Engineer: A tyrosine sits on a helix of our target, right after a pair of glutamates, offering an aromatic ring beside negative charge. The target is a bacterial addiction module antidote protein of the HigA family, and the binder is a nanobody.

Target sequence: MNTKTIPEPHPGEILLEEYIKPAGVTPYRVAKDSGISQPTMNQIVNGKRPISTETALRLATYFSTSCELWVNLQKNYDLRIAERDLLPRIQAEVKPLQLGAA

Starting nanobody: EVKLVESGGGLVQPGGSLRLSCAASGRFVFFYPFGWYRQTPGKQRDLVAGINFDGKTNYGDSVKGRFTISRDNTKNTVYLQMNSLKPEDTAVYYCAARREGPGGRRSPIYWGQGTQVTVSS

Here is the predicted structure of the unmutated complex.
Amino acid sequence: MNTKTIPEPHPGEILLEEYIKPAGVTPYRVAKDSGISQPTMNQIVNGKRPISTETALRLATYFSTSCELWVNLQKNYDLRIAERDLLPRIQAEVKPLQLGAA
Amino acid sequence: EVKLVESGGGLVQPGGSLRLSCAASGRFVFFYPFGWYRQTPGKQRDLVAGINFDGKTNYGDSVKGRFTISRDNTKNTVYLQMNSLKPEDTAVYYCAARREGPGGRRSPIYWGQGTQVTVSS
Repeated sequence: MNTKTIPEPHPGEILLEEYIKPAGVTPYRVAKDSGISQPTMNQIVNGKRPISTETALRLATYFSTSCELWVNLQKNYDLRIAERDLLPRIQAEVKPLQLGAA
Repeated sequence: EVKLVESGGGLVQPGGSLRLSCAASGRFVFFYPFGWYRQTPGKQRDLVAGINFDGKTNYGDSVKGRFTISRDNTKNTVYLQMNSLKPEDTAVYYCAARREGPGGRRSPIYWGQGTQVTVSS
């Protein structure tokens, strides 16, 4: 009946498809030259691991972007996932502050 | 890949208003900053207004205070509200998806087909 919408892409997919591949380099080379471990890079580009703030600084330095590009991509993705996965439970547990008719 | 379709162009008198729309679709549409550009014949496309996915905006000097760019994330649509239109605003207006690259520079990488705006009495 209801179908899932296509989720926002993981920041790692953006990193791979819009930065790594167009630059003609590999995730291996990016990880090596930016000081990110190979397992961490693999997990990021496969959508298994978030981009940490340290990783964001490294990617921003390597690709000459702002750090905010990577931090905001991750923040927005995390919020979408949390809205899907956590928010219904949180709304059942937490009631909005009631300030009105009193 | 992002597909962009502009609409809302037309003929308007000086001092009038017009709203352009840019419907965006595709795999990475949620990622991209967008911009409106305009071009007169024989000239390069000039940035009119830009908007990031976080909502921050920037404007060309000639349109600041008269034009407003906005984005409806639920419909993946970017708007350009154009007020106090002048004959100098006559151009083909293009929606573009932009990418931040080396040096922090944002460059358009996907373009719409364009919509004509004509301001004349």

Analyst: That tyrosine is the target's Y19, counting sequentially along each chain, with no antibody numbering scheme. All structures and binding outcomes here are computed, not measured. Each mutant is compared with the template, the best design so far. The starting nanobody has no reliable pose on the target.

Engineer: Would you keep R27G+F28M, in CDR1, or drop it?

Analyst: Drop it; predicted binding suffers. It removes a positive charge and an aromatic ring, but neither design is placed well enough to tie the loss to a contact.

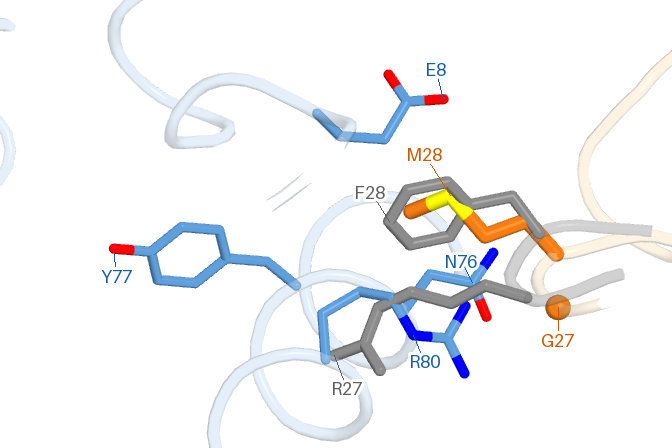
R27G+F28M near target E8, N76, Y77 and R80 in blue, with old side chains gray, new ones orange, and the old binder laid onto the new pose. Here and below, any dashes link polar atoms that lie close in one sampled model; a bond that most other predictions lack is treated as absent in the text.

Engineer: Any binding penalty from F53S, in CDR2?

Analyst: None predicted, and no bonus either, so the template stays. A large ring becomes a small hydroxyl side chain, but with both poses uncertain, that says little about the ring's role in a settled interface.

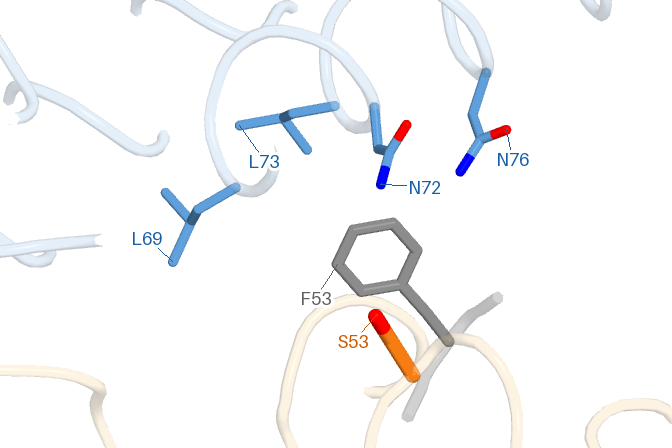
F53S beside target L69, N72, L73 and N76.

Engineer: How does binding shift, if at all, with R27N+R99Y?

Analyst: It shifts downward in the prediction. CDR1 and CDR3 each lose an arginine, which might reduce attraction to the target's glutamates, though there is no dependable pose to support that.

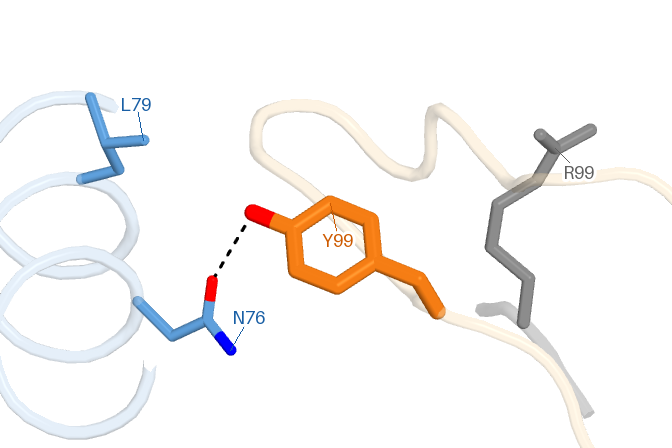
R99Y near target N76 and L79, with the old binder laid onto the new pose.

Engineer: Is the Y32H mutant a stronger or weaker binder than the template?

Analyst: Weaker, as modelled. This CDR1 ring becomes smaller and more polar. The docking remains unresolved, so contacts offer no explanation.

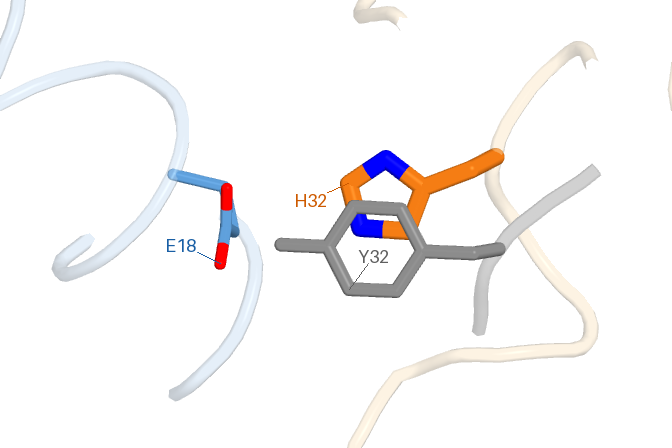
Y32H beside target E18.

Engineer: Is R27N+F30Y neutral as far as binding goes?

Analyst: No, it's predicted to be detrimental. CDR1 loses a charge and gains a ring hydroxyl, still without a trustworthy pose. Either replacement could be responsible.

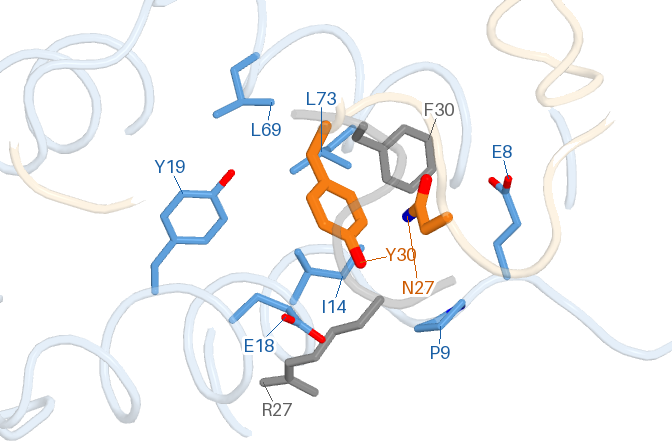
R27N+F30Y near target P9, I14, E18 and L73, with the old binder laid onto the new pose.

Engineer: Would you keep or drop F28L+F31P?

Analyst: Drop it; computed binding suffers. CDR1 gives up two aromatic rings, and proline restricts its backbone. Either might matter, but the binder's placement is too uncertain to say.

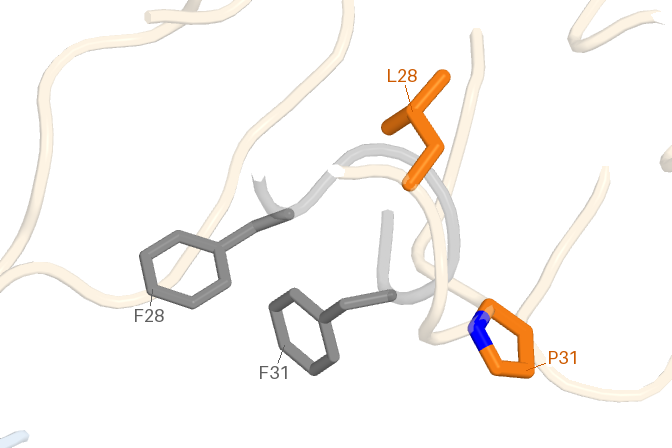
F28L+F31P, with the old binder laid onto the new pose and no target residue close enough to draw.

Engineer: Any binding penalty from D54L+P102T?

Analyst: None; it's a predicted bonus, and this mutant becomes the template. A defined pose now emerges, with L54 in CDR2 against target N72, and T102 in CDR3 against target Y19 and F63. Shedding a negative charge near an acidic surface may help, as may freeing the loop from proline, but their effects aren't separated.

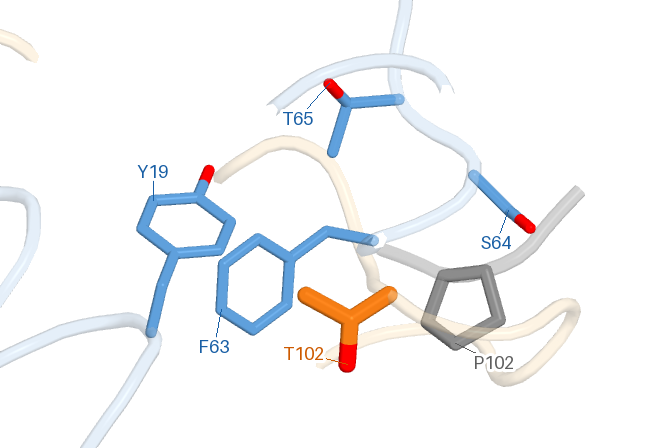
P102T beside target Y19, F63, S64 and T65.

Engineer: Can you tell me how binding shifts with T102L?

Analyst: It shifts sharply upward in the prediction, and L102 joins the template. Like threonine, leucine rests on target Y19 and F63, but its larger, nonpolar side chain probably suits those rings better. The backbone hydrogen bond with target F63 passes from binder G103 to L102. Elsewhere, binder F30 now reaches target L73, and binder R106 hydrogen-bonds to the backbone of target A23.

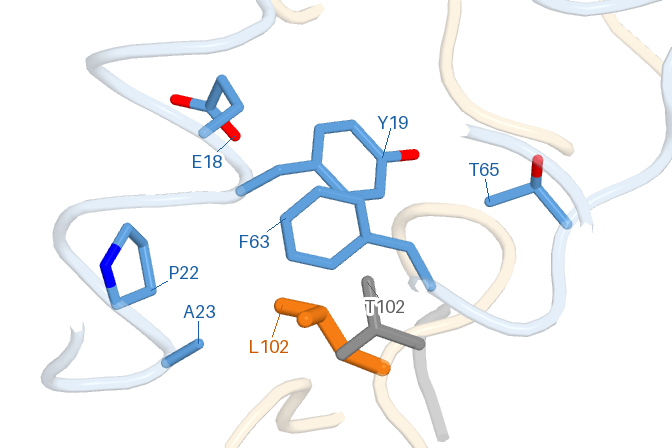
T102L among target Y19, P22, A23 and F63.

Engineer: Is R99D stronger or weaker than the template?

Analyst: Far weaker, by prediction. In the template, R99 forms a salt bridge with target E18, hydrogen-bonds to its backbone, and lies against both E18 and Y19. Aspartate is shorter and would likely repel that glutamate. The mutant has no settled pose.

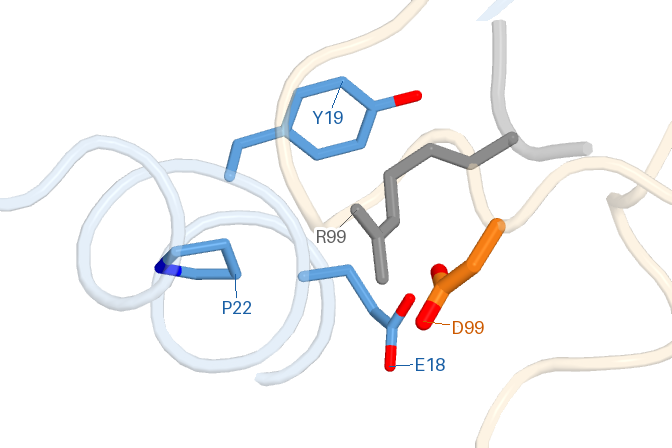
R99D near target E18, Y19 and P22, with the mutant laid onto the earlier pose.

Engineer: Is N52D+G104S a neutral change?

Analyst: No, it's computed to be beneficial, and both replacements enter the template. Neither position, 52 in CDR2 or 104 in CDR3, touches the target consistently before or after. Binder R99 gains contact with target P22, so an effect on loop shape is possible, but direct contacts don't explain the gain.

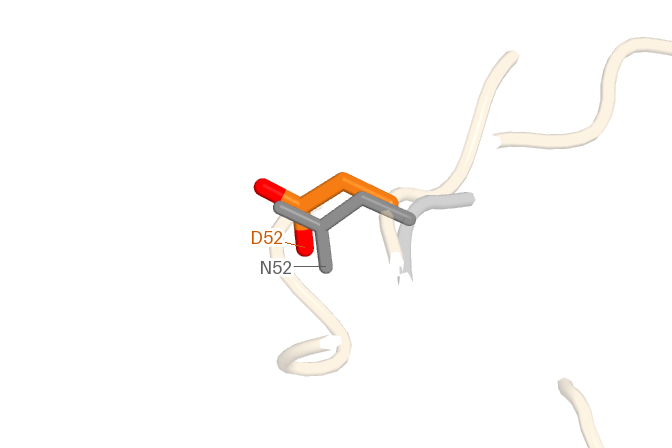
N52D, with no target residue close enough to draw.

Engineer: Would you keep R99S+L102F?

Analyst: Drop it; predicted binding suffers badly, and the pose becomes unreliable. Serine cannot reproduce arginine's salt bridge to target E18, while phenylalanine may be too bulky where leucine meets target Y19 and F63. The pair doesn't show whether phenylalanine alone would be tolerated.

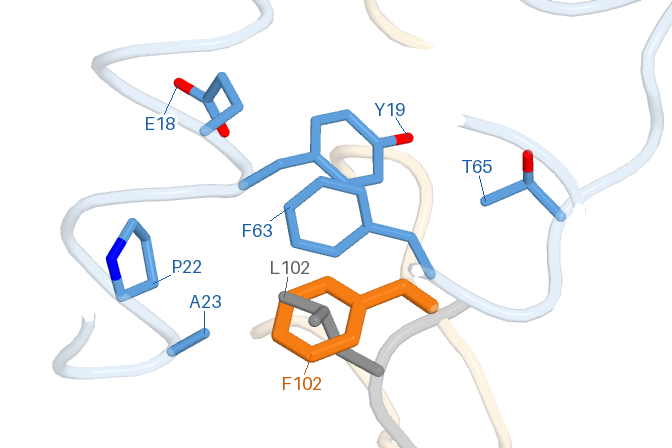
L102F among target Y19, P22, A23 and F63.

Engineer: Any penalty from Y32A+G101H?

Analyst: Yes, a heavy predicted penalty, with no clear placement left. Alanine removes the ring and hydrogen bond that binder Y32 offers target E18. Binder G101 only grazes target F63, S64 and T65, but histidine could crowd that loop or alter the CDR3 turn. Either could contribute.

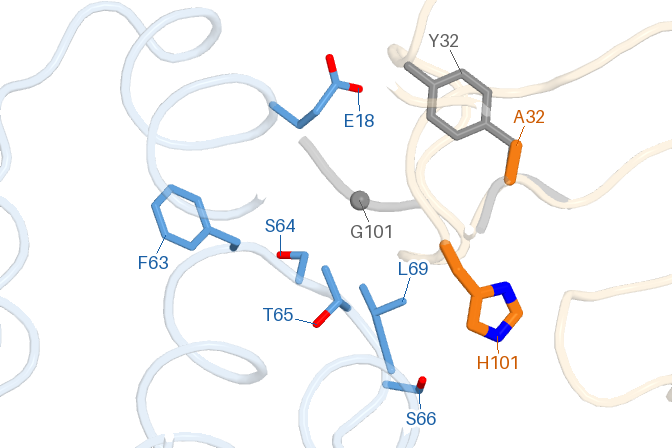
Y32A+G101H near target E18, F63, S64 and T65, with the mutant laid onto the earlier pose.

Engineer: How does binding shift, if at all, with F53I+E100L?

Analyst: Modelled binding shifts steeply downward, and the docking turns uncertain. In this template, F53 covers target L69, N72 and L73. Binder E100, in CDR3, lies along target T65 and L69 and hydrogen-bonds to the side chain and backbone of target S66. Leucine's side chain cannot make those bonds, and isoleucine may cover less surface than the ring.

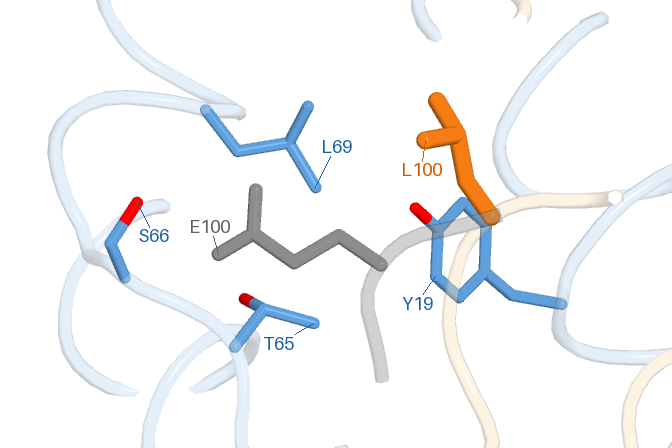
E100L beside target Y19, T65, S66 and L69.

Engineer: Is E100D a stronger or weaker binder?

Analyst: Much weaker in the prediction, despite the same charge. Aspartate keeps the hydrogen bond from its backbone to target Y19, the contact with target T65 and the bond to the backbone of target S66. It loses the S66 side-chain bond and the packing against target L69. Binder F30 also leaves target I14 and L73, and binder L54 leaves target E68. Glutamate's extra methylene apparently supplies the reach that seats the binder.

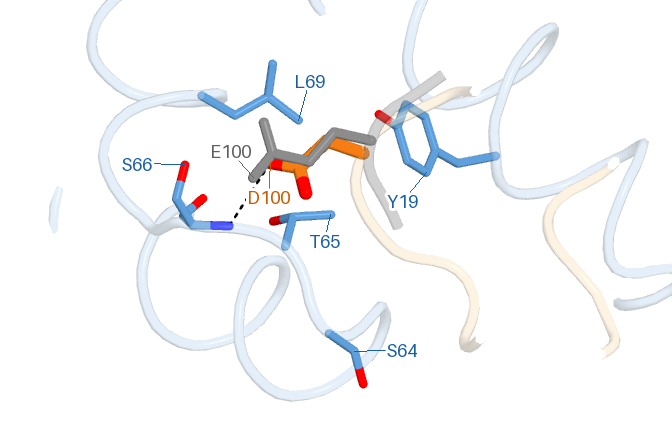
E100D beside target Y19, T65, S66 and L69.

Engineer: Is F31N neutral for binding?

Analyst: No, it's predicted to be severely detrimental. This CDR1 ring nestles among target I14, E18, Y19, L69 and L73, whereas asparagine touches only L73. Neighbouring binder F30 also loses target I14 and L73. A small polar amide seems a poor filler for this largely hydrophobic patch between helices.

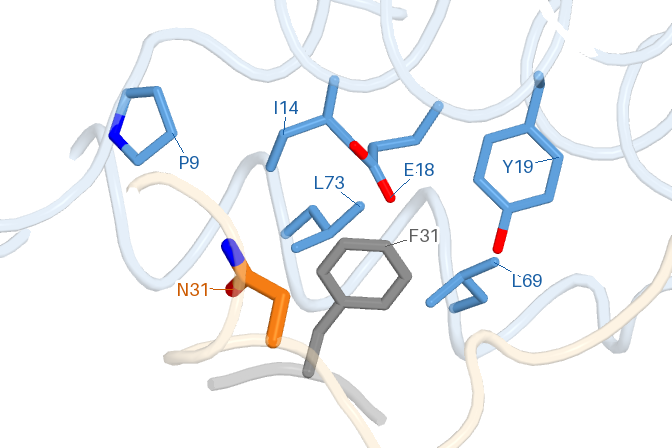
F31N among target I14, E18, Y19, L69 and L73.

Engineer: Would you keep R27L+Y32F or drop it?

Analyst: Drop it; computed binding suffers greatly, and no dependable pose remains. Leucine gives up the salt bridge from binder R27 to target E13. Phenylalanine keeps the ring of Y32 but lacks the hydroxyl that bonds to target E18. Both glutamates lose a polar partner, a plausible cause, though the shares are unknown.

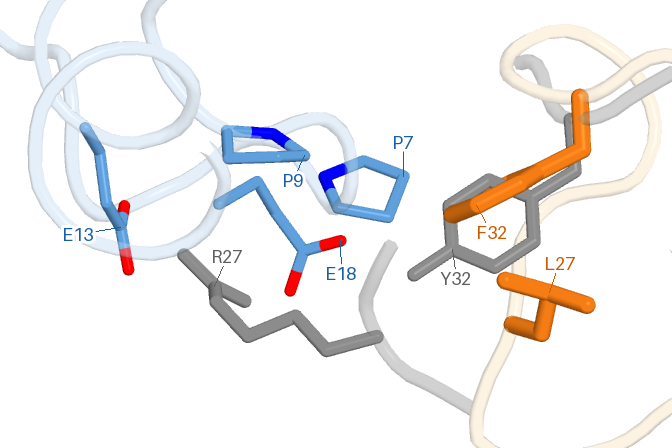
R27L+Y32F near target P7, P9, E13 and E18, with the mutant laid onto the earlier pose.

Engineer: Any binding penalty from F53L+G101R?

Analyst: Yes, a large one is predicted, and the pose is again uncertain. Leucine stays hydrophobic but lacks the flat face presented to target L69, N72 and L73. Arginine adds bulk and charge where glycine skims the target loop from F63 to T65. Neither can be singled out.

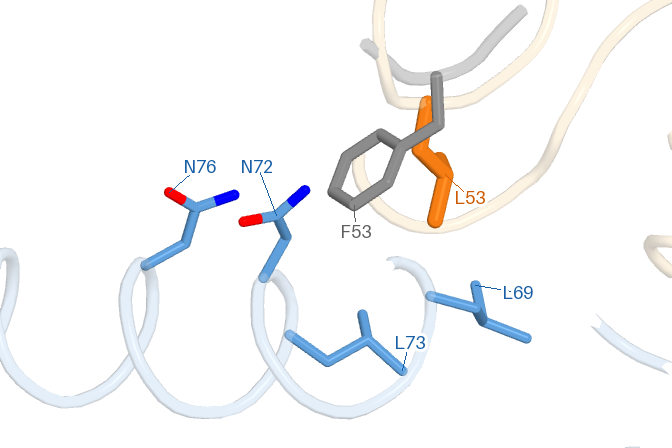
F53L beside target L69, N72, L73 and N76.

Engineer: Which way does binding shift, if at all, with R99L?

Analyst: Far downward, as modelled. Leucine still leans on target E18 and Y19, but loses the salt bridge, the hydrogen bond to the E18 backbone and the contact with target P22. Binder F30, F31 and L54 also lose target L73, E18 and E68, respectively. Together with R99D, this suggests the position needs arginine's charge and reach as well as packing.

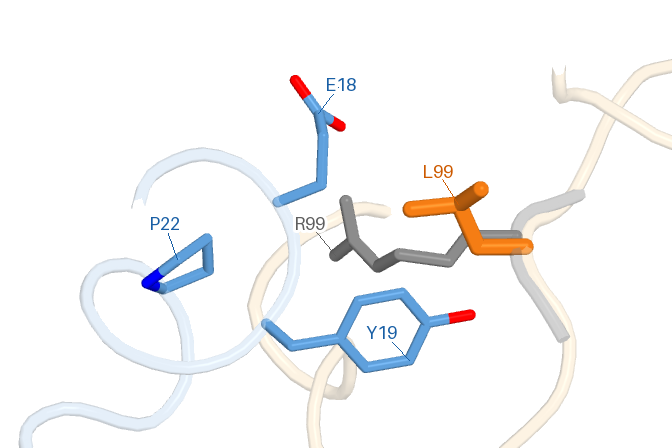
R99L beside target E18, Y19 and P22.

Engineer: Which design comes out best overall?

Analyst: The one carrying N52D+D54L+P102L+G104S. Its predicted binding is far better than the starting nanobody's, and its interface is modelled with confidence.

Final sequence: EVKLVESGGGLVQPGGSLRLSCAASGRFVFFYPFGWYRQTPGKQRDLVAGIDFLGKTNYGDSVKGRFTISRDNTKNTVYLQMNSLKPEDTAVYYCAARREGLGSRRSPIYWGQGTQVTVSS

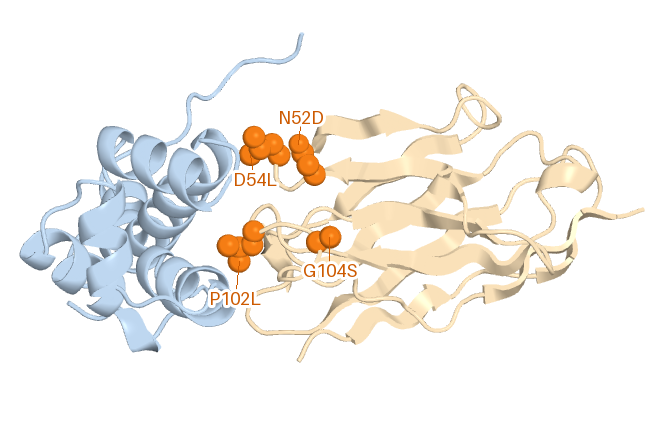
The whole final complex, with the target pale blue, the binder pale orange, and side chains that differ from the start as orange spheres.

Engineer: So what does this target want from a binder?

Analyst: The predictions favor hydrophobic packing with well-placed polar partners around it. Single replacements give the clearest evidence. They favor leucine at binder position 102 against target Y19 and F63, phenylalanine at 31 among target I14, Y19, L69 and L73, arginine at 99 paired with target E18, and glutamate at 100, long enough to bond fully with target S66.

The modelled interface also uses binder F28, F30, F53 and L54 for packing, R27 and Y32 to engage target E13 and E18, and R106 to bond with the target backbone at P22 and A23, though their individual importance is less certain. Binder D52 and S104 are favored as a pair, without steady contacts.

The predictions argue against removing or reversing the charge at binder position 99, shortening the glutamate at 100, or putting a small polar residue at 31. Bulk at 101 is also suspect, although it appears only alongside other replacements.